The target was a BolA family transcriptional regulator from Hyphomonadaceae.

Target sequence: MTQHHKETQLKMPQPNDRLSRIRDILTGAFDPVDLEITDDSSKHAGHAGARPEGETHYTVRISSTAFQGLNRVQMQRAVLKALEPEFNTGLHALALHAKAA

Starting binder sequence: GIPFLDLPNLNEENLEALKKEYKIEGVVAEENENGIFTLSLVVEEPEDTFLAFSVPKSDLTEEQKEILKKMAEEFGEDPEEILKVLDQ

A model of the two together, with the target as the first chain:
Amino acid sequence: MTQHHKETQLKMPQPNDRLSRIRDILTGAFDPVDLEITDDSSKHAGHAGARPEGETHYTVRISSTAFQGLNRVQMQRAVLKALEPEFNTGLHALALHAKAA
Amino acid sequence: GIPFLDLPNLNEENLEALKKEYKIEGVVAEENENGIFTLSLVVEEPEDTFLAFSVPKSDLTEEQKEILKKMAEEFGEDPEEILKVLDQ
């Protein structure tokens, strides 16, 4: 039996991980000029998939013309509403920096 | 670290530390149809940031609810709305 199953694991296409889903949701909802998403969950050097708290903490920086005319609370509510499916499935903490473009 | 990043560690001492570290401008709380409680802090310094934290509402202890009620009265734009969410 060949032995390379684990050592050289091919990167899977990741439409199913939370970061990719957040990117897809925010892109579809706001067509952002700038979008940065950071997974803050795996702060430790330990293996990322082992922790119950994995995929739980994210920082989002987003700018979009869709935010024009909204105040800070309205921008936050729009983003939280778009991300509601992720909060329902384990997104625990979000640090959001949103601005109009 | 930041006391509010971990709701189980929320107590009177950590609330006072949080108020000294951040310029909290507002607090919003809501519960969605799936029973997920979300608390959001509007923080002005060091930069405009919204810190949102979500847990199943059933995971909140009575002690944590009391701390959250104090935050709602001090920082909430509509404290009675937040209190209703916590008391349901």
């Amino acid at each position: 039996m060949t032995q390379h199953h684990k050592e050289t694991q091919l990167k899977m296409p990741q439409p199913n991980d939370r970061l990719s889903r957040i990117r897809d949701i925010l892109t579809g909802a706001f067509d952002p000029v700038d979008l940065e998403i950071t997974d803050d969950s795996s702060k430790h050097a330990g293996h990322a998939g082992a922790r119950p708290e994995g995929e739980t903490h994210y920082t989002v920086r987003i700018s979009s013309t869709a935010f024009q005319g909204l105040n800070r609370v309205q921008m936050q509510r729009a983003v939280l509403k778009a991300l509601e499916p992720e909060f329902n499935t384990g997104l625990h903490a979000l640090a959001l920096h949103a601005k109009a473009a | 670290g930041i006391p509010f990043l971990d709701l189980p560690n929320l107590n009177e001492e950590n609330l006072e530390a949080l108020k000294k570290e951040y310029k909290i401008e507002g607090v919003v709380a809501e519960e969605n149809e799936n029973g997920i409680f979300t608390l959001s802090l509007v923080v002005e310094e060091p930069e405009d940031t919204f810190l949102a934290f979500s847990v199943p509402k059933s995971d909140l202890t009575e002690e944590q609810k009391e701390i959250l009620k104090k935050m709602a009265e001090e920082f909430g734009e509509d404290p009675e709305e937040i209190l209703k969410v916590l008391d349901q």

All complexes described here were modeled, and the binding outcomes are predictions drawn from those models, not measurements.

The first candidate made the edits V42->Y, F50->H and S54->Y in the starting binder, which served as the initial template, and predicted affinity fell sharply. On the binder's third strand, F50 had rested against target R72, V73 and Q76, and S54 against target F87, while both shared backbone hydrogen bonds with the target. V42, on the second strand, had only grazed target R72. The edited binder could not be placed reliably, so the loss could not be traced to particular contacts.

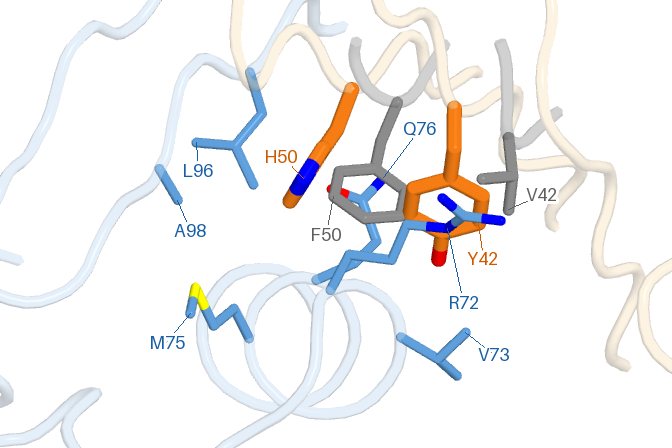
Binder edits F50->H and V42->Y, with old side chains in gray, new ones in orange, and target residues including R72, V73 and Q76 in blue. The close-ups each come from a single predicted structure, whose polar contacts are dashed; the text counts only contacts that most of the models share.

Combining E44->R with S54->D also lowered predicted affinity greatly. Binder E44, on the second strand, had made no lasting target contact, and the candidate yielded no trustworthy complex. A carboxylate at binder position 54 may have been costly beside the nonpolar ring of target F87, though the charge reversal at 44 could also have contributed.

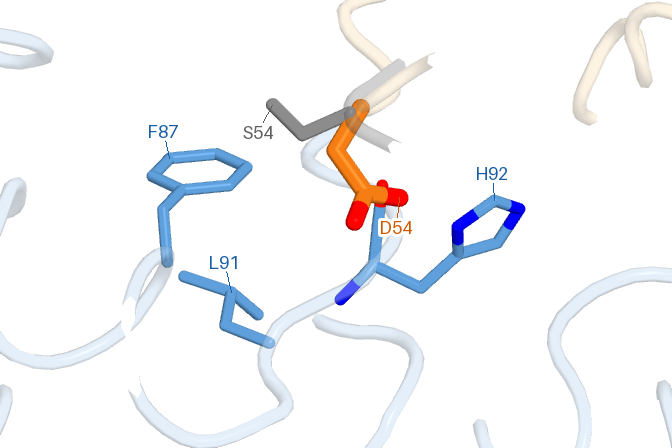
Binder edit S54->D beside target F87, L91 and H92.

With V28->A, S40->R and A52->D, predicted affinity again dropped steeply. In the template, binder V28 had brushed target R77, S40 had hydrogen-bonded to target Q76, and A52 had sat against target L80 while pairing its backbone with target L94. No dependable binding arrangement emerged. Burying a charge in the alanine's hydrophobic surroundings was one plausible cause.

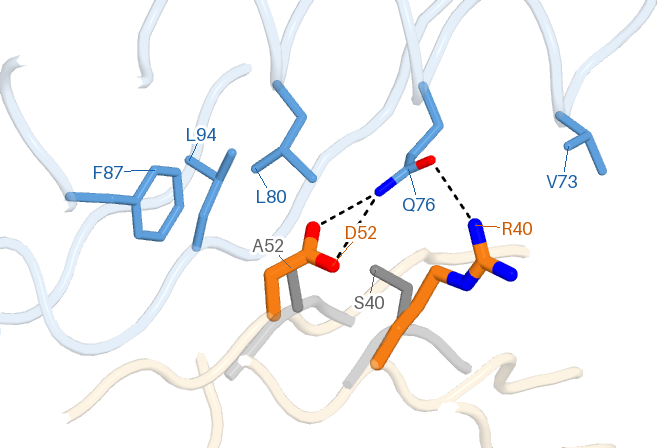
Binder edits A52->D and S40->R near target Q76, L80 and L94.

E30->A and E47->Q together reduced predicted affinity. Binder position 30 lost its faint contact with target L80, and loop residue 47 went from skimming target H97 to a backbone hydrogen bond with target R72. Other hydrogen bonds appeared, but binder D48 lost its salt bridge to R72 and F50 lost touch with target V73. Those losses may have outweighed the gains.

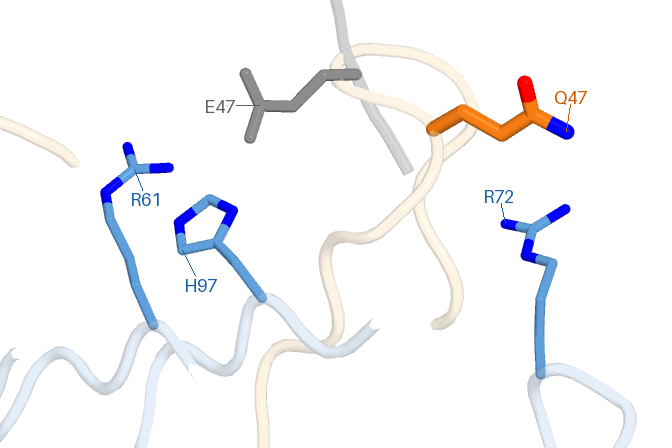
Binder edit E47->Q with target R61, R72 and H97.

The next candidate carried V42->D and D48->P, and predicted affinity rose. Where valine had scarcely reached target R72, binder D42 formed a salt bridge, while the bridges from binder D48 and E25 to that arginine disappeared. In the loop, P48 made a backbone hydrogen bond to target H97, and neighboring T49 gained contact with target A95. One well-placed carboxylate and a stiffer loop may have served better than the earlier arrangement. This candidate became the template.

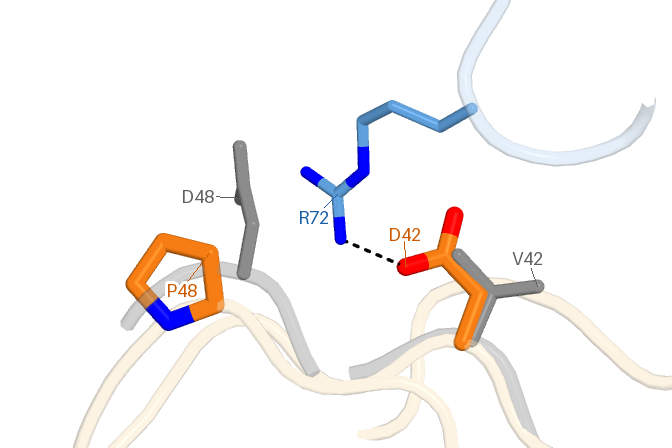
Binder edits D48->P and V42->D around target R72.

S40->H, F50->V and L51->V brought a large fall in predicted affinity. Binder H40 traded the serine's hydrogen bond with target Q76 for contact with target L80. V50 kept the backbone pairing with target L96 and still met Q76, but no longer covered target R72 and V73. Since V51 lay against target A95 just as leucine had, the visible losses were at positions 40 and 50.

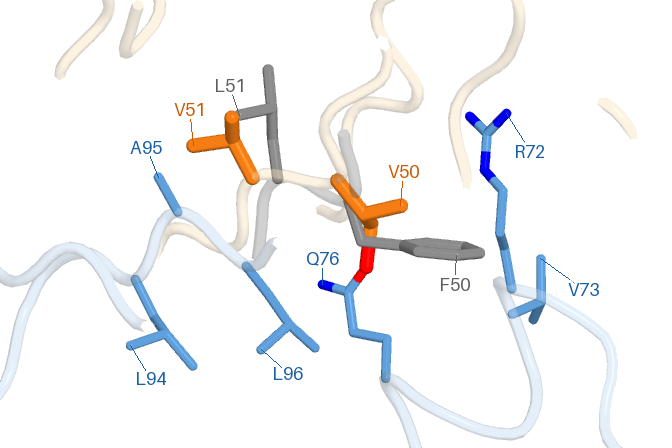
Binder edits F50->V and L51->V facing target R72, V73, Q76 and A95.

After V28->Q and T49->I, predicted affinity was essentially unchanged. Binder Q28, on the first strand, gained a hydrogen bond to target R77, and I49 met target A95 and H97 as threonine had. A salt bridge that the template made between binder E47 and target R61 was lost, perhaps canceling the gain. Neither edit was kept.

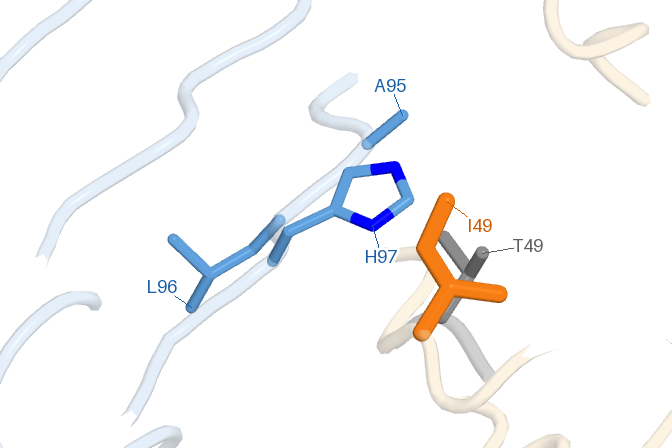
Binder edit T49->I alongside target A95, L96 and H97.

V27->L, F50->Y and L83->I likewise left predicted affinity about level. Binder positions 27 and 83 had no persistent target contact before or after. Y50 still lay against target R72 and Q76, and added hydrogen bonds to R72 and the backbones of R72 and V73. These may only have repaid the cost of taking the tyrosine hydroxyl out of water. The template stayed as it was.

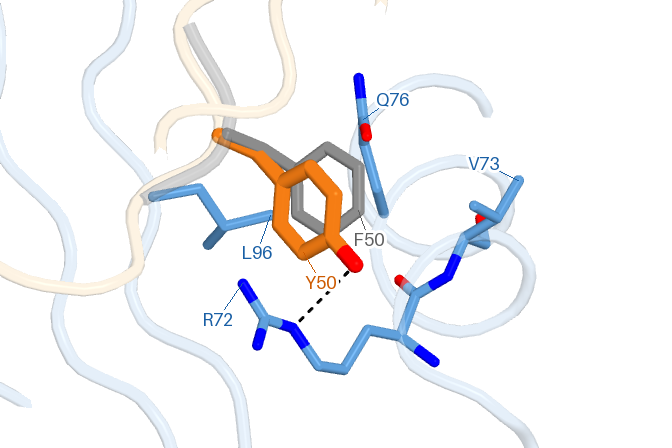
Binder edit F50->Y among target R72, V73, Q76 and L96.

When N34->G was paired with F50->Q, predicted affinity fell. Glycine removed the side chain with which this binder loop had touched and hydrogen-bonded to target N88. Binder Q50 stayed against target R72 and Q76 but lost V73, and it formed a hydrogen bond to Q76 as binder S40 lost its own. The missing loop contact offered a reasonable explanation, although the two edits were not separated.

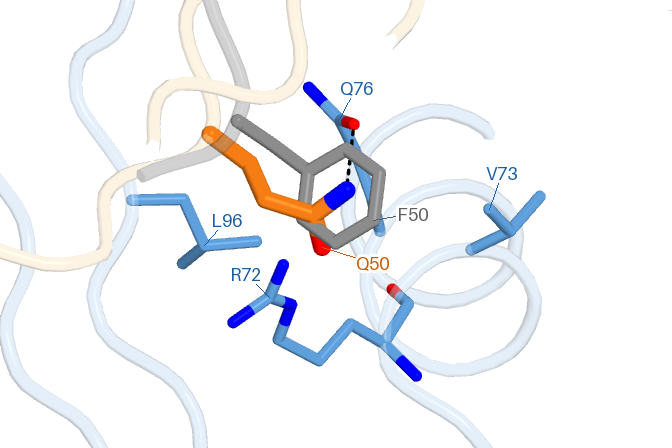
Binder edit F50->Q with target R72, V73, Q76 and L96.

A candidate with G1->L, F50->I and F53->I also had lower predicted affinity. Binder L1 reached target K43, but I50 gave up target R72 and V73, resting on Q76 and L96. I53 only grazed target A93, where the phenylalanine had sat firmly, and binder N34 loosened against target N88. The smaller, branched isoleucines may have filled the space along the strand less well.

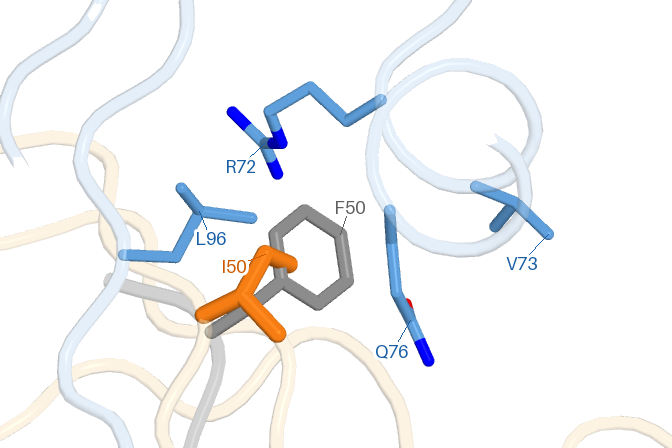
Binder edit F50->I near target R72, V73, Q76 and L96.

E47->L with L51->K sent predicted affinity far down. Binder L47 could not maintain the salt bridge to target R61 and kept little contact with target H97. K51 hardly met target A95, whose methyl group had offered leucine a nonpolar partner. Both edits also made the binder more positive, which probably suited this arginine-rich site poorly.

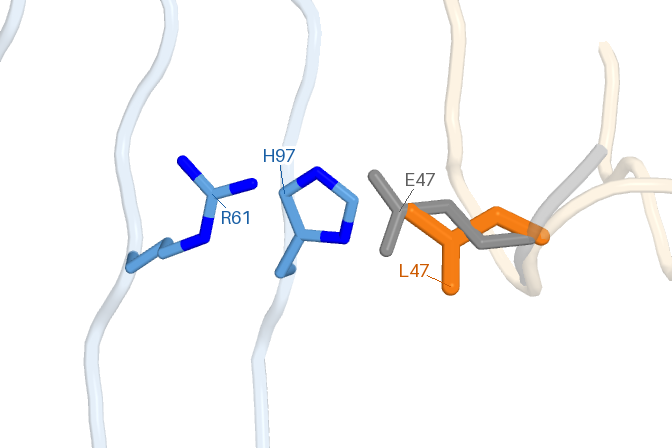
Binder edit E47->L beside target R61 and H97.

With L51->F and S54->Y, predicted affinity fell heavily. The new binder rings kept their predecessors' partners, target A95 and F87 respectively, and the backbone bond from position 54 to target H92 survived. Elsewhere, binder D6 gained contact with target H57, while N34 no longer nestled against target N88. These modest shifts did not explain so large a fall.

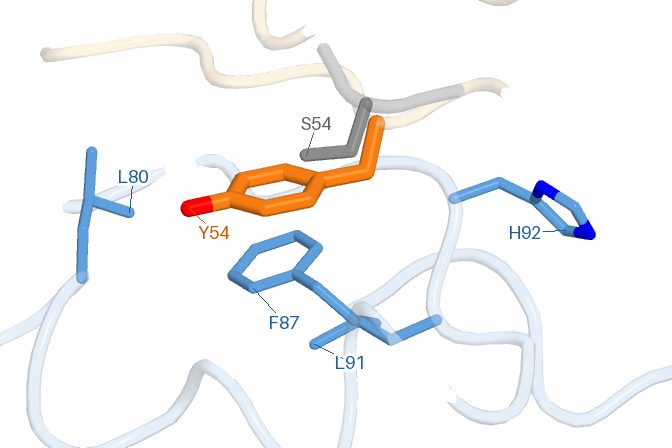
Binder edit S54->Y among target L80, F87, L91 and H92.

The loop edits E47->G and P48->Q produced a steep decline in predicted affinity. Binder G47 lost the salt bridge to target R61, and Q48 leaned on target R72 in place of the backbone bond to target H97. The adjoining binder strand also lost contacts, T49 with target A95 and F50 with target V73. Adding glycine while removing proline may have left the loop too flexible to position that strand.

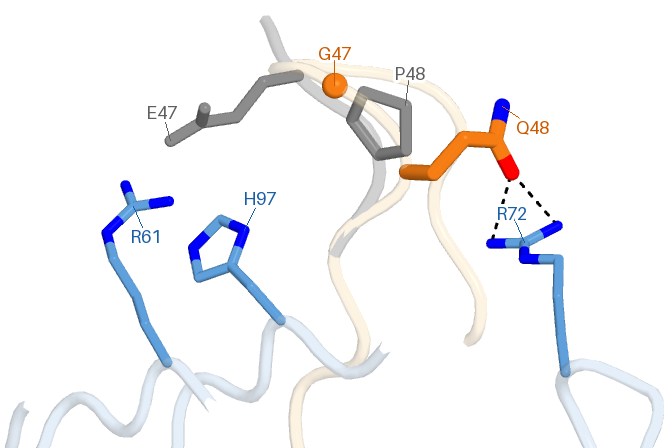
Binder edits P48->Q and E47->G with target R61, R72 and H97.

S40->Q combined with S54->Y lowered predicted affinity sharply. Local contacts actually grew: binder Q40 retained the hydrogen bond to target Q76 and reached L80, while Y54 spread across target L80, F87 and H92. However, binder N32 lost its hydrogen bond to target N88, and N34 lost its close fit against the same residue. That fit had also suffered in the preceding Y54 candidate, suggesting that bulk here displaced the binder loop.

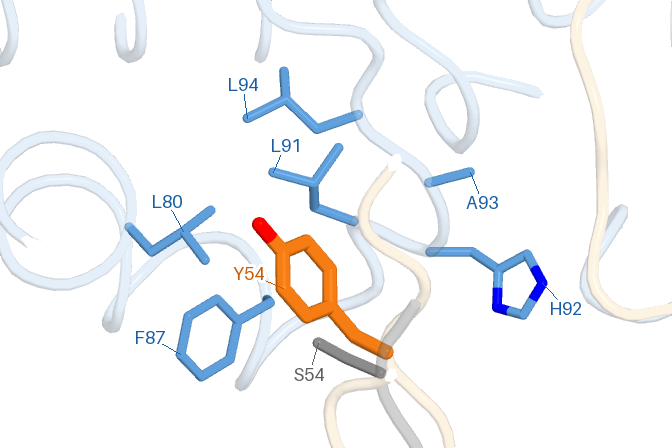
Binder edit S54->Y facing target L80, F87, H92 and their neighbors.

For the candidate bearing F4->L and F50->N, predicted affinity went up. In the binder's N-terminal loop, L4 settled against target H47, whereas phenylalanine had found no stable partner. N50 preserved contact with target R72 and Q76 and the backbone pairing with L96. Both N50 and the backbone of binder L51 hydrogen-bonded to Q76, replacing the bond from S40, and binder D42 took over contact with target V73. The gain could have come from the new loop contact, the rearranged polar bonds, or both. The two edits entered the template.

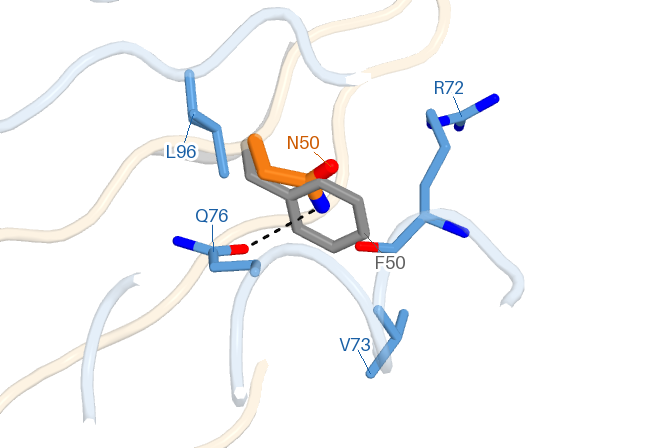
Binder edit F50->N beside target R72, V73, Q76 and L96.

V28->E, V43->I and T49->V raised predicted affinity further. Binder E28 formed a salt bridge with target R77 where valine had made no regular contact, and I43 gained a backbone hydrogen bond to target R72. V49 remained against target A95 and H97. Binder D6 also met target H57, while I36 lost contact with target N88. Charge pairing may have offered more than the earlier glutamine at 28, but the accompanying edits and template differed. All three edits were carried forward.

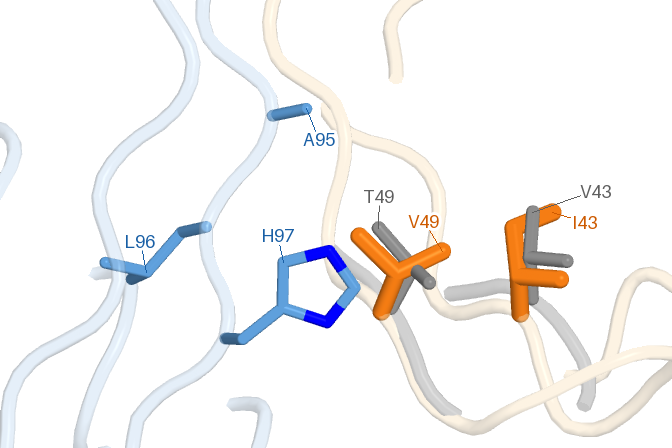
Binder edits T49->V and V43->I with target A95, L96 and H97.

On this template, S40->E and N50->Y caused a large drop in predicted affinity. Binder E40 hydrogen-bonded to target Q76 and pressed against L80, both of which serine had only skimmed, and Y50 kept the asparagine's partners. Yet binder D6, N32 and D42 lost their close contacts with target H57, E84 and V73, respectively. The larger side chains may have been accommodated at the expense of the wider fit.

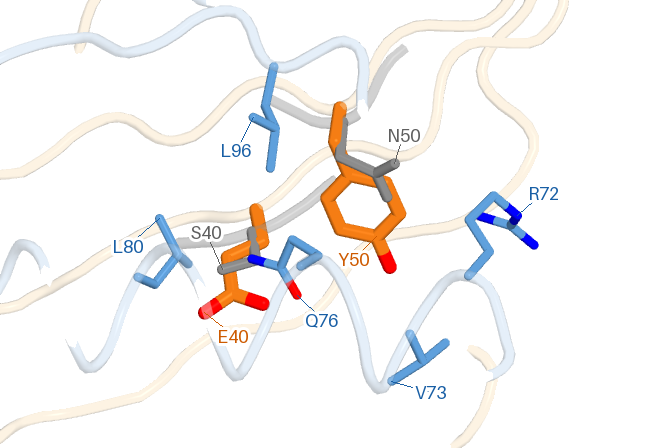
Binder edits N50->Y and S40->E near target R72, Q76, L80 and L96.

D42->V and N50->F restored two starting residues, and predicted affinity fell far below the template's. Binder V42 lost the salt bridge to target R72 and barely reached V73. F50 added side-chain contact with target L96, and S40 regained its bond to target Q76, but binder L51 lost its own. Contacts from binder I2 to target H44 and from P48 to R72 also weakened. The result supported D42 and N50 as a pair without dividing the credit.

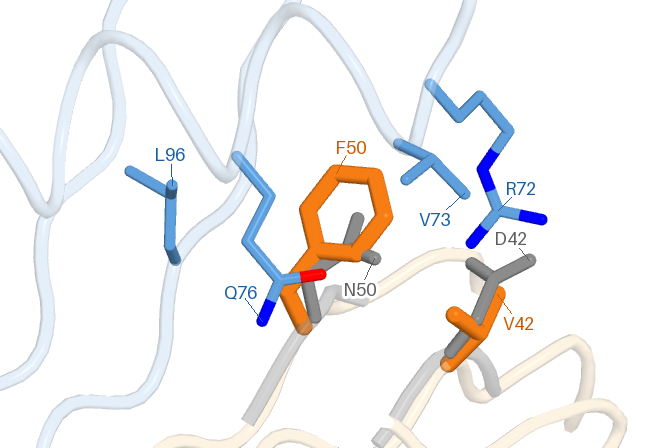
Binder edits N50->F and D42->V among target R72, V73, Q76 and L96.

The best design was the template carrying F4->L, V28->E, V42->D, V43->I, D48->P, T49->V and F50->N. Its predicted affinity was far above that of the starting binder, and its interface was modeled with confidence.

Final binder sequence: GIPLLDLPNLNEENLEALKKEYKIEGVEAEENENGIFTLSLDIEEPEPVNLAFSVPKSDLTEEQKEILKKMAEEFGEDPEEILKVLDQ

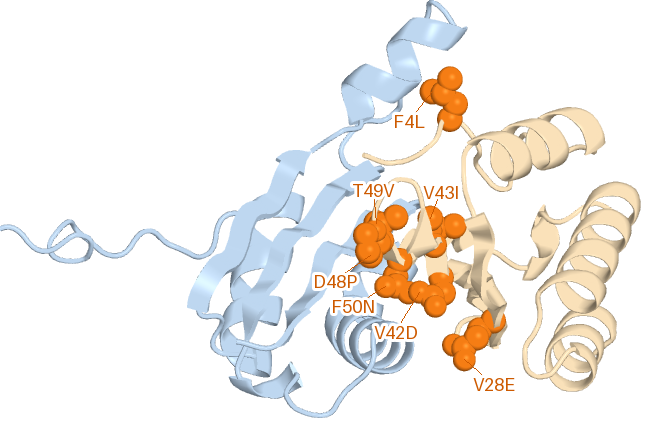
The whole final complex, with the target in pale blue, the binder in pale orange, and side chains that differ from the start as orange spheres.

Overall, the predictions favored a binder strand whose backbone paired with target L96, L94 and H92 through positions 50, 52 and 54. Nonpolar side chains supported it: V49 and L51 at target A95, A52 at target L80, and F53 at target A93. Position 50 did not require a ring, since asparagine served beside target Q76. At the binder's N-terminus, I2 lay among target H44, H57, Y58 and A93 to A95, with L4 against target H47.

Around that core, the predictions favored acidic side chains facing the target's arginines: binder D42 and E44 at R72, E28 at R77, and E47 at R61. They also favored proline at binder position 48 and hydrogen-bonding asparagines at 32 and 34, near target E84 and N88. Predicted affinity fell in every candidate that enlarged S40 or S54, replaced E47 or L51, or put a charge at 52. Each of those edits came with others, so these are patterns rather than isolated effects, but they argue for keeping positions 40, 52 and 54 small and uncharged and preserving both the leucine at 51 and the surrounding salt bridges.